# Mutating an antibody Fv against a PadR family transcriptional regulator

Target, a PadR family regulator from Eubacteriales: MAAKNTLTTGIAELLILSILNEKDSYGYEICKIIKENSDGLISLSYNTTYAATCKMIDSGLVTEKNVKVGKKRTRIYFHLEDKGRDYYNKLYETYQNMSLGVDKIFHSLKEQNEE

Starting Fv, numbered sequentially along each chain: VH: EVQLQESGPSLVKPSQTLSLTCSVTGDSITDYAWSWIRKFPGNKLEYMGYINVGGGTNYHPSLKSRISITRDTSKNQYYLQLNSVTTEDTATYYCARRTFDYWGQGTSVTVSS VL: DIVLTQSPATLSVTPGDSVSLSCRASQSVDEYLHWYQQKSHESPRLLIKYADELESGIPSRFSGSGSGTDFTLSINSVETEDFGMYFCQQVGAPPPTFGGGTKLEIK

Modelled complex:
Amino acid sequence: MAAKNTLTTGIAELLILSILNEKDSYGYEICKIIKENSDGLISLSYNTTYAATCKMIDSGLVTEKNVKVGKKRTRIYFHLEDKGRDYYNKLYETYQNMSLGVDKIFHSLKEQNEE
Amino acid sequence: EVQLQESGPSLVKPSQTLSLTCSVTGDSITDYAWSWIRKFPGNKLEYMGYINVGGGTNYHPSLKSRISITRDTSKNQYYLQLNSVTTEDTATYYCARRTFDYWGQGTSVTVSS
Amino acid sequence: DIVLTQSPATLSVTPGDSVSLSCRASQSVDEYLHWYQQKSHESPRLLIKYADELESGIPSRFSGSGSGTDFTLSINSVETEDFGMYFCQQVGAPPPTFGGGTKLEIK
């Protein structure tokens, strides 16, 4: 599988939780926000978003709500629970540390080449 | 300990409605989502749908026109209703927590004239 | 719907053997795959969730691996209680679907 899919899948929970930390949302909206706010550089398929969110629901991090959005239409919104917010904060910190470490490695290798 | 038990008729005639009950002990059904799964002759398993903690439902697309999952929180039970059955609905029916960690023992249903 | 193909259909082994069961998905389901054991006249028993997470109470001789389309359930040193049917299930795309099963039987 392509390198893009591997990296994006590894941060799917982080991205979904970052959105739910701001507001309740639904699957297609989450996909849309991720793509638009990253200027198209990151996208999650609906299936990936569905599966990752369901896993977090099963772990008690997120809950579902059925909300009427028309006369006969109901939409499932996701809500971040306190346990989920705690998990998001830890995951965000881990990502920041990993990102910093990766940047330091790349910077070190560039300095060797500029000598 | 969470326990689930299916109950209902073992024989249903074609074109009738199949109605099954899942009785849950050890948890409140409002704390989790609950599923129905069936196993056809020949060991083919099919996910049918679930009812979530708020009472909302999600159904397999092929069954959506004939399936209804409901619950009675005062009895701690949830229900399967499958309309217009045919012999192809002959199966063992299981209730299960949506996390699939707890299953009922299964109830065999035959659709036959 | 995502089709899961399990192979082999039947696997005959002697207690003490180590075995691997295969599940292949028709399209990627990432890590969203579960494994179940079902013995005759019993309900399915969850063994492995999300490809490689051992369910509480399941012996450590069971393990899962894989991602995307190819998944493996491994049993290290099969015991007599392990014979029966094994099913995989994907939860990566709606609707969830099951594989056709592998029968593990005594040689």
């Amino acid at each position: 599988m392509a390198a893009k899919n591997t990296l994006t899948t590894g941060i799917a929970e982080l991205l979904i939780l970052s959105i739910l930390n701001e507001k309740d949302s639904y699957g297609y909206e989450i996909c849309k926000i991720i793509k638009e706010n990253s200027d198209g550089l990151i996208s999650l398929s609906y299936n990936t978003t569905y599966a990752a969110t369901c896993k977090m629901i099963d772990s008690g991090l997120v809950t579902e709500k059925n909300v009427k959005v028309g006369k006969k239409r109901t939409r499932i919104y996701f809500h971040l629970e306190d346990k989920g917010r705690d998990y998001y904060n830890k995951l965000y910190e881990t990502y920041q540390n990993m990102s910093l470490g990766v940047d330091k490695i790349f910077h070190s290798l560039k300095e060797q080449n500029e000598e | 300990e969470v326990q689930l038990q299916e109950s209902g008729p073992s024989l249903v005639k074609p074109s009738q409605t199949l109605s099954l009950t899942c009785s849950v002990t050890g948890d409140s059904i409002t704390d989790y989502a609950w599923s129905w799964i069936r196993k056809f002759p020949g060991n083919k398993l099919e996910y049918m749908g679930y009812i979530n903690v708020g009472g909302g439902t999600n159904y397999h697309p092929s069954l959506k026109s004939r399936i209804s999952i409901t619950r009675d929180t005062s009895k701690n039970q949830y229900y399967l209703q499958l309309n217009s059955v045919t012999t192809e609905d002959t199966a063992t029916y299981y209730c299960a927590r949506r996390t699939f960690d707890y299953w009922g023992q299964g109830t065999s249903v035959t659709v036959s004239s | 719907d995502i089709v899961l193909t399990q192979s082999p259909a039947t696997l005959s082994v002697t207690p003490g053997d180590s075995v691997s069961l295969s599940c292949r998905a028709s399209q990627s389901v990432d890590e969203y795959l579960h494994w179940y054991q079902q013995k005759s006249h019993e309900s399915p028993r969850l063994l492995i969730k999300y490809a490689d997470e051992l369910e509480s109470g399941i012996p450590s001789r069971f393990s899962g691996s894989g991602s995307g389309t190819d998944f493996t359930l491994s049993i290290n040193s099969v015991e007599t209680e392990d014979f029966g049917m094994y099913f995989c299930q994907q939860v990566g795309a709606p609707p969830p679907t099951f594989g056709g099963g592998t029968k593990l039987e005594i040689k």

All structures and effects below are model predictions, and none has been checked by experiment.

## Light-chain D30→H/P96→M

With D30→H/P96→M, predicted binding was far weaker than for the starting design, which remained the baseline. D30 in CDR-L1 had hydrogen-bonded to target T48, while P96 in CDR-L3 only grazed target Y50. The mutant could not be placed reliably, and either the lost carboxylate or the lost proline rigidity might have been responsible.

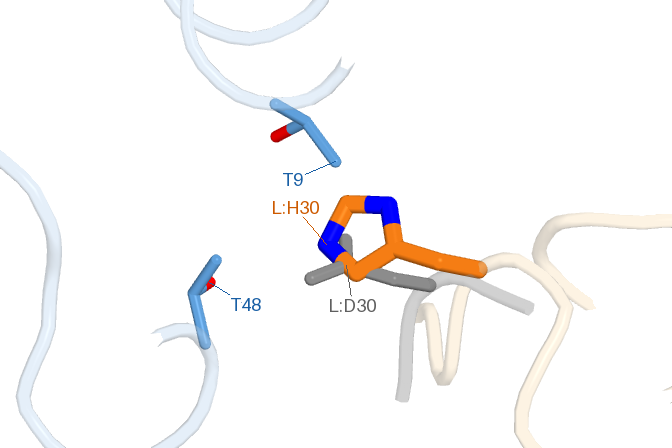
Light-chain D30→H near target T9 and T48, with the old side chain gray, the new one orange and target residues blue. These views use one predicted model apiece and draw its polar contacts as dashes; some don't hold up in repeat predictions, and the text doesn't count them.

## Heavy-chain N52→Q/N58→L and light-chain A93→Q

These three mutations improved the modelled interface and became the baseline. In CDR-H2, Q52 traded a hydrogen bond to target N66 for one to the E64 backbone, and packed against I57 and T63. Where N58 had only brushed target I76, L58 lay along the E64–N66 strand. Light-chain Q93 turned alanine's packing on target N47 into a hydrogen bond and also reached Y46.

The pose shifted, costing the light chain its D30 bond to target T48 and its E53 salt bridge to target K55. The broader strand contact plausibly outweighed those losses.

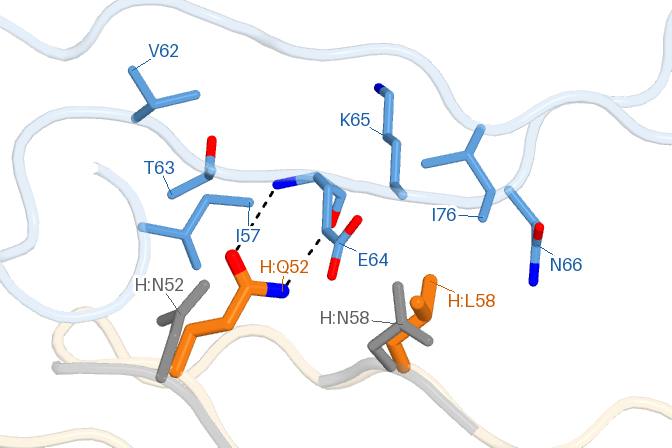
Heavy-chain N52→Q/N58→L by target I57, T63, E64, K65 and N66, with the old binder laid onto the new pose.

## Light-chain D52→S/G92→A

D52→S/G92→A scored above the baseline and was kept. Position 52 in CDR-L2 had no lasting target contact with either residue. In CDR-L3, alanine's methyl packed against target N47, which glycine had hardly reached, and may also have steadied the loop. Light-chain E31 gained a salt bridge to target K4, while heavy-chain Q52 moved its packing from target I57 to E64.

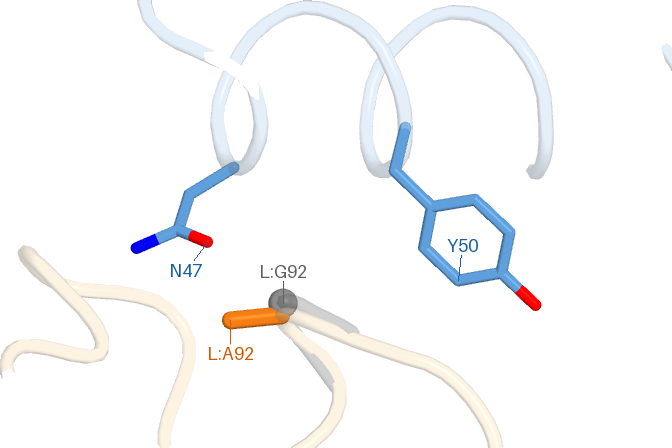
Light-chain G92→A beside target N47 and Y50.

## Heavy-chain Y59→D and light-chain E31→R

The modelled interaction got weaker with this pair, so the baseline stood. Light-chain R31 lost both the packing and the salt bridge that glutamate had made with target K4, probably because it put a positive charge opposite a lysine. Heavy-chain D59 also gave up tyrosine's faint contact with target N66.

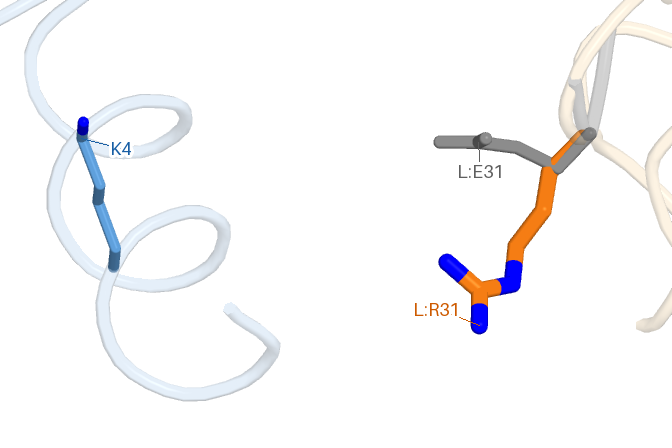
Light-chain E31→R and target K4.

## Heavy-chain Y32→R/Y50→N

Y32→R/Y50→N was more likely to bind, by the model, and became the baseline. Position 32 in CDR-H1 only skimmed target D58 before and after. In CDR-H2, N50 kept tyrosine's hydrogen bond to target E64 but lost its packing on I57 and E64.

Removing the ring may have let its heavy-chain neighbors settle closer: R98 now packed on target I57, L58 reached I76, and the Y59 backbone bonded to N66.

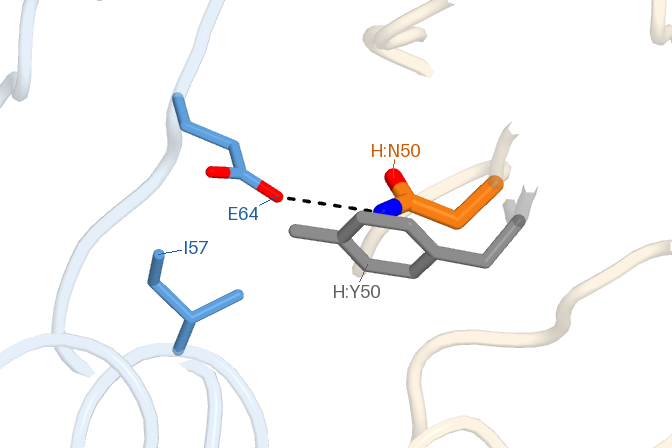
Heavy-chain Y50→N beside target I57 and E64.

## Heavy-chain Q52→N and light-chain V91→W

This mutant scored far below the baseline and was dropped. The shorter heavy-chain N52 still bonded to the target E64 backbone but no longer packed on that residue. Heavy-chain L58 lost target K65, and Y59 lost its bond to N66. Light-chain W91 added packing and a hydrogen bond to target Y50, which valine had scarcely met, but its bulk may have disturbed the fit along the strand.

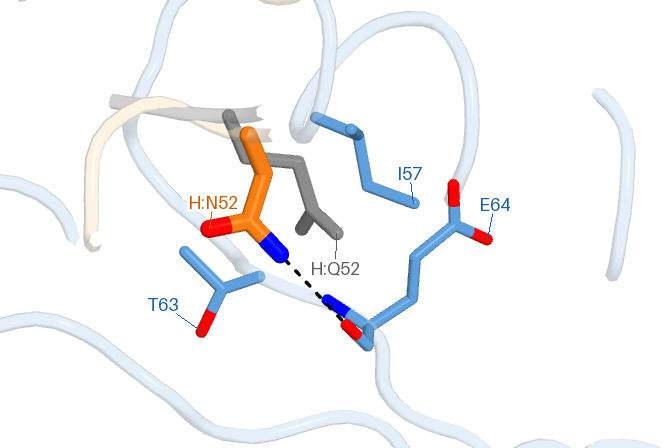
Heavy-chain Q52→N near target I57, T63 and E64.

## Heavy-chain T57→L/L58→I

The modelled interface deteriorated sharply with T57→L/L58→I, and neither was kept. L57 made a backbone-to-backbone hydrogen bond with target N66, where threonine had only grazed E64 and K65, and heavy-chain Q52 gained a bond to E64. However, I58 lost its packing on target N66, heavy-chain N50 lost its E64 bond, and V53 left target G60. Isoleucine branches closer to the backbone than leucine, which may have reseated CDR-H2.

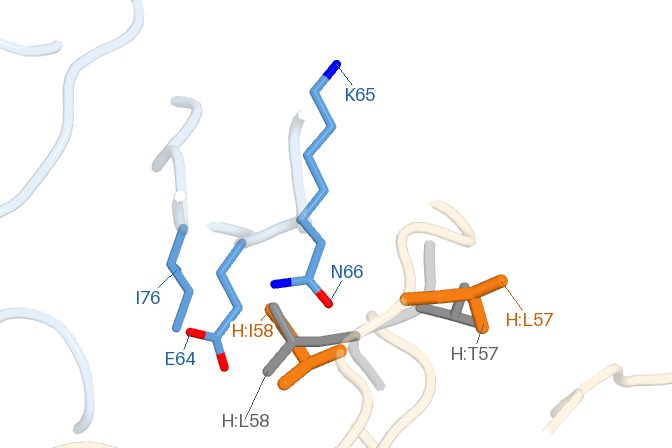
Heavy-chain T57→L/L58→I along target E64, K65, N66 and I76.

## Light-chain D30→Y/Q93→A

D30→Y/Q93→A was far less likely to bind, by the model, leaving the baseline unchanged. Both original side chains had hydrogen-bonded to target N47, and Q93 had also packed on Y46. Replacing both polar partners of N47 at once could explain why no dependable pose emerged.

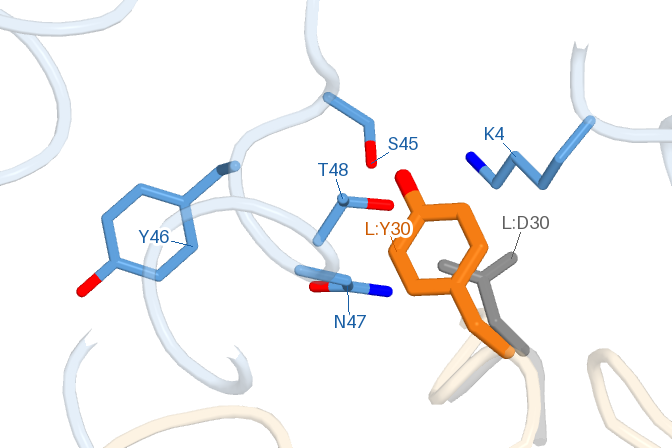
Light-chain D30→Y near target K4, N47 and T48, with the mutant laid onto the baseline pose.

## Light-chain Q93→L/P94→I

Predicted binding was much weaker for Q93→L/P94→I, which was discarded. Leucine could not reproduce glutamine's hydrogen bond to target N47. P94 had nestled against target Y46, Y50 and I76, and isoleucine, though hydrophobic, lacks the ring that constrains the backbone. The model found no convincing pose.

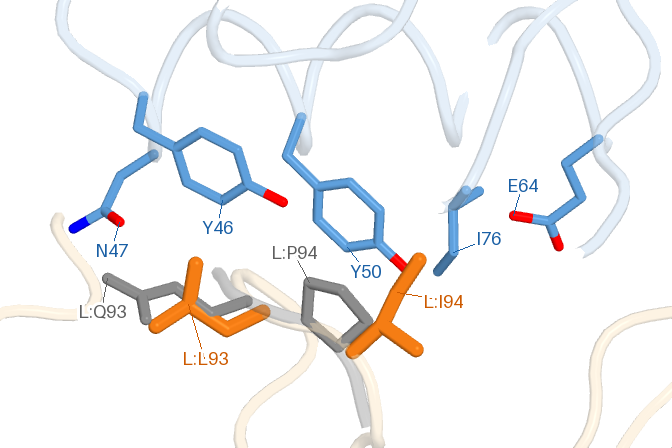
Light-chain Q93→L/P94→I near target Y46, N47, Y50 and I76, with the mutant laid onto the baseline pose.

## Heavy-chain N50→P and light-chain P94→R

Together these scored below the baseline and were set aside. Heavy-chain P50 had no amide to donate a hydrogen bond to target E64. Light-chain R94 lost target Y46, kept Y50 and I76, and formed a salt bridge with E64. Heavy-chain R98 lost its own E64 bridge, so the new one looked like a swap. Heavy-chain L58 and Y59 also lost contacts with target K65 and N66, respectively.

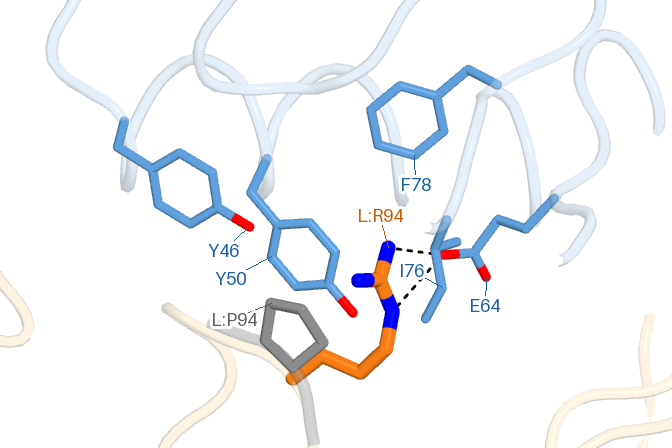
Light-chain P94→R among target Y46, Y50, E64 and I76.

## Heavy-chain T99→S and light-chain S28→N

The modelled interaction got stronger, and this pair joined the baseline. Heavy-chain S99 in CDR-H3 packed on target D58 as threonine had, and light-chain N28 kept the same backbone bond to target N47. The one new contact put heavy-chain R32 near the like-charged target K83, so the contacts did not explain the gain.

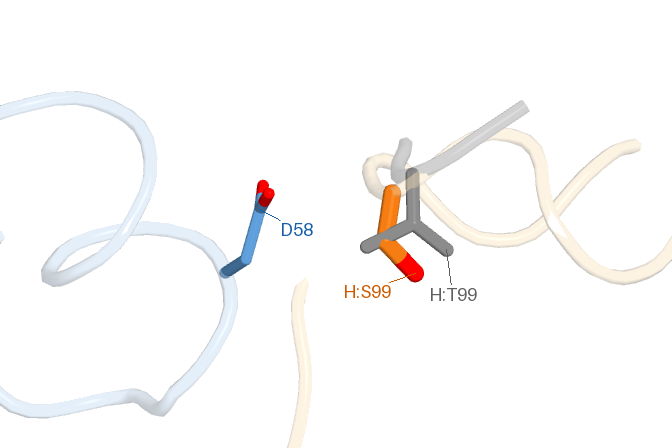
Heavy-chain T99→S beside target D58.

## Light-chain N28→D/P94→I

N28→D/P94→I scored well below the baseline and was not retained. D28 preserved the backbone bond to target N47, but I94 lost Y46 while keeping Y50 and I76. Light-chain D30 switched its bond from target N47 to T48, heavy-chain N50 lost E64, and heavy-chain L58 lost I76. The spread of these changes suggested that proline had helped position both chains, though the added negative charge could also have contributed.

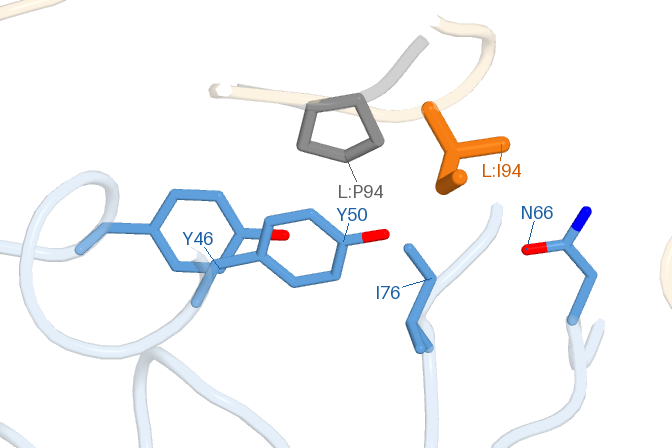
Light-chain P94→I near target Y46, Y50, N66 and I76.

## Heavy-chain V53→I/L58→F

With V53→I/L58→F the modelled interface deteriorated, and the baseline held. I53 kept valine's contact with target G60 and extended to E81. F58 retained target E64, N66 and I76 but lost K65, perhaps because a flat ring followed the strand less closely than leucine.

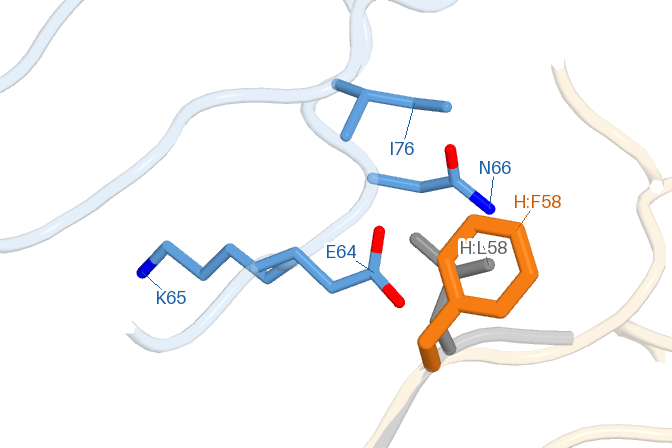
Heavy-chain L58→F against target E64, K65, N66 and I76.

## Heavy-chain L58→S and light-chain A92→G

Predicted binding was weaker for this mutant, so it was dropped. Heavy-chain S58 hydrogen-bonded to target E64 and N66, but of leucine's packing it kept only E64. Light-chain G92 loosened the contact with target N47, and heavy-chain R98 lost both target I57 and its E64 salt bridge. The new hydrogen bonds apparently did not make up for these losses.

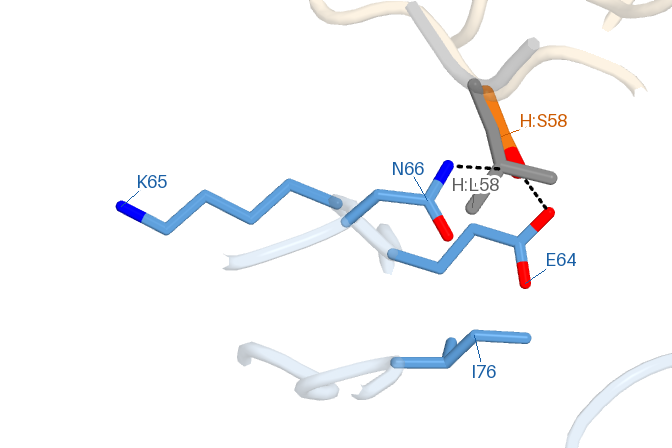
Heavy-chain L58→S beside target E64, K65, N66 and I76.

## Heavy-chain L58→Y and light-chain D30→T

By the model, this combination was much less likely to bind, and it was rejected. Light-chain D30 had packed on target K4 and bonded to N47, while heavy-chain L58 had covered target E64–N66 and I76. No reliable pose remained. Tyrosine may have crowded the strand, and threonine lacked aspartate's charge and reach.

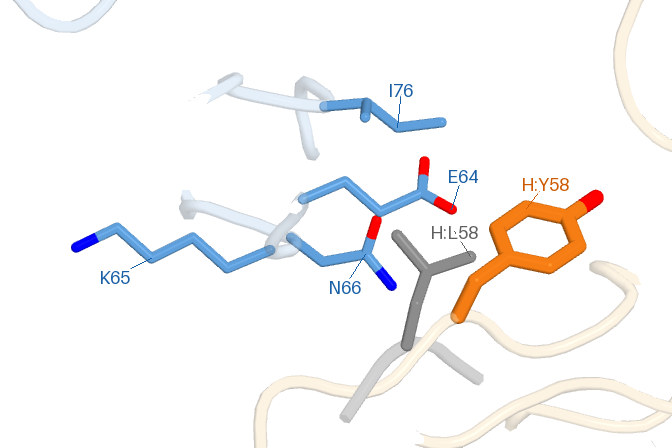
Heavy-chain L58→Y near target E64, K65, N66 and I76.

## Heavy-chain L58→Y and light-chain P94→M

This pairing scored far below the baseline and was also left behind. It replaced both residues that packed on target I76, including the light-chain proline against target Y46 and Y50, and again the pose was uncertain. The repeat cast suspicion on heavy-chain Y58, although both of its partner mutations were plausible causes too.

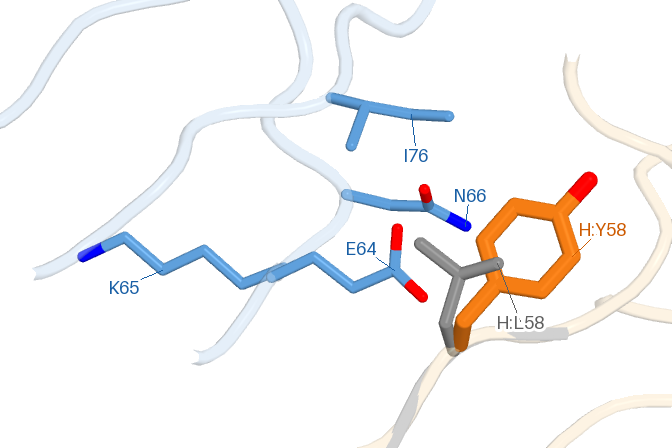
Heavy-chain L58→Y with target E64, K65, N66 and I76.

## Heavy-chain Q52→N and light-chain A92→G

The modelled interaction weakened with these two reversions, and the baseline stayed. Heavy-chain N52 kept the bond to the target E64 backbone but lost packing on that residue, and heavy-chain L58 slipped off K65 and N66. Light-chain G92 only brushed target N47, and light-chain Y32 lost a bond to target K4. Each reversion removed a single carbon, suggesting that close fit mattered at one or both sites.

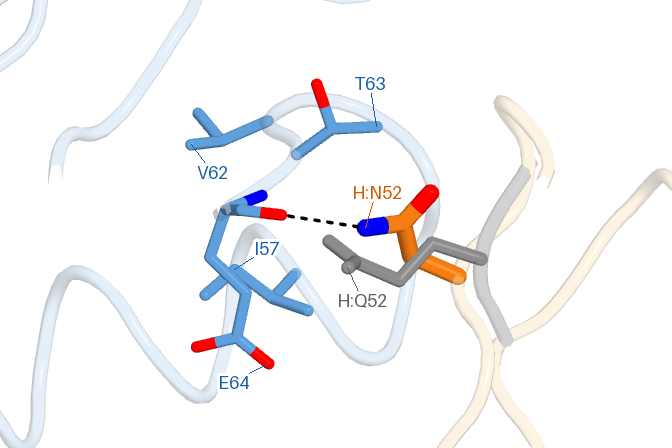
Heavy-chain Q52→N near target I57, V62, T63 and E64.

## The best design and what the target favors

The best design carried heavy-chain Y32→R/Y50→N/N52→Q/N58→L/T99→S and light-chain S28→N/D52→S/G92→A/A93→Q. It scored far above the start, with a confidently predicted interface.

Final sequence: VH: EVQLQESGPSLVKPSQTLSLTCSVTGDSITDRAWSWIRKFPGNKLEYMGNIQVGGGTLYHPSLKSRISITRDTSKNQYYLQLNSVTTEDTATYYCARRSFDYWGQGTSVTVSS VL: DIVLTQSPATLSVTPGDSVSLSCRASQNVDEYLHWYQQKSHESPRLLIKYASELESGIPSRFSGSGSGTDFTLSINSVETEDFGMYFCQQVAQPPPTFGGGTKLEIK

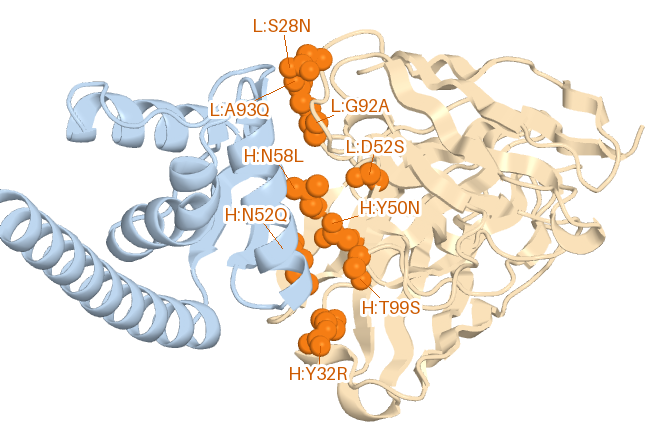
The final complex, with the target pale blue, the binder pale orange and side chains that differ from the start as orange spheres.

Mutations always came in groups, so individual preferences are inferences. Along the target's T63–N66 strand, the predictions favor a compact hydrogen-bond donor at heavy-chain 50, glutamine's reach at 52, and leucine at 58 to cover the strand and I76. Heavy-chain R98, never mutated, supplies a positive charge between target D58 and E64.

Around the target helix carrying N47, they favor polar partners at light-chain D30 and Q93, a methyl at A92, and proline at 94 against target Y46, Y50 and I76. Target K4 is best met by an acid at light-chain 31.

The predictions argue against replacing light-chain D30 or P94, putting a positive charge opposite target K4, or using aromatic, beta-branched or small polar residues at heavy-chain 58. They also discourage adding a hydrogen bond or salt bridge at the expense of the surrounding packing.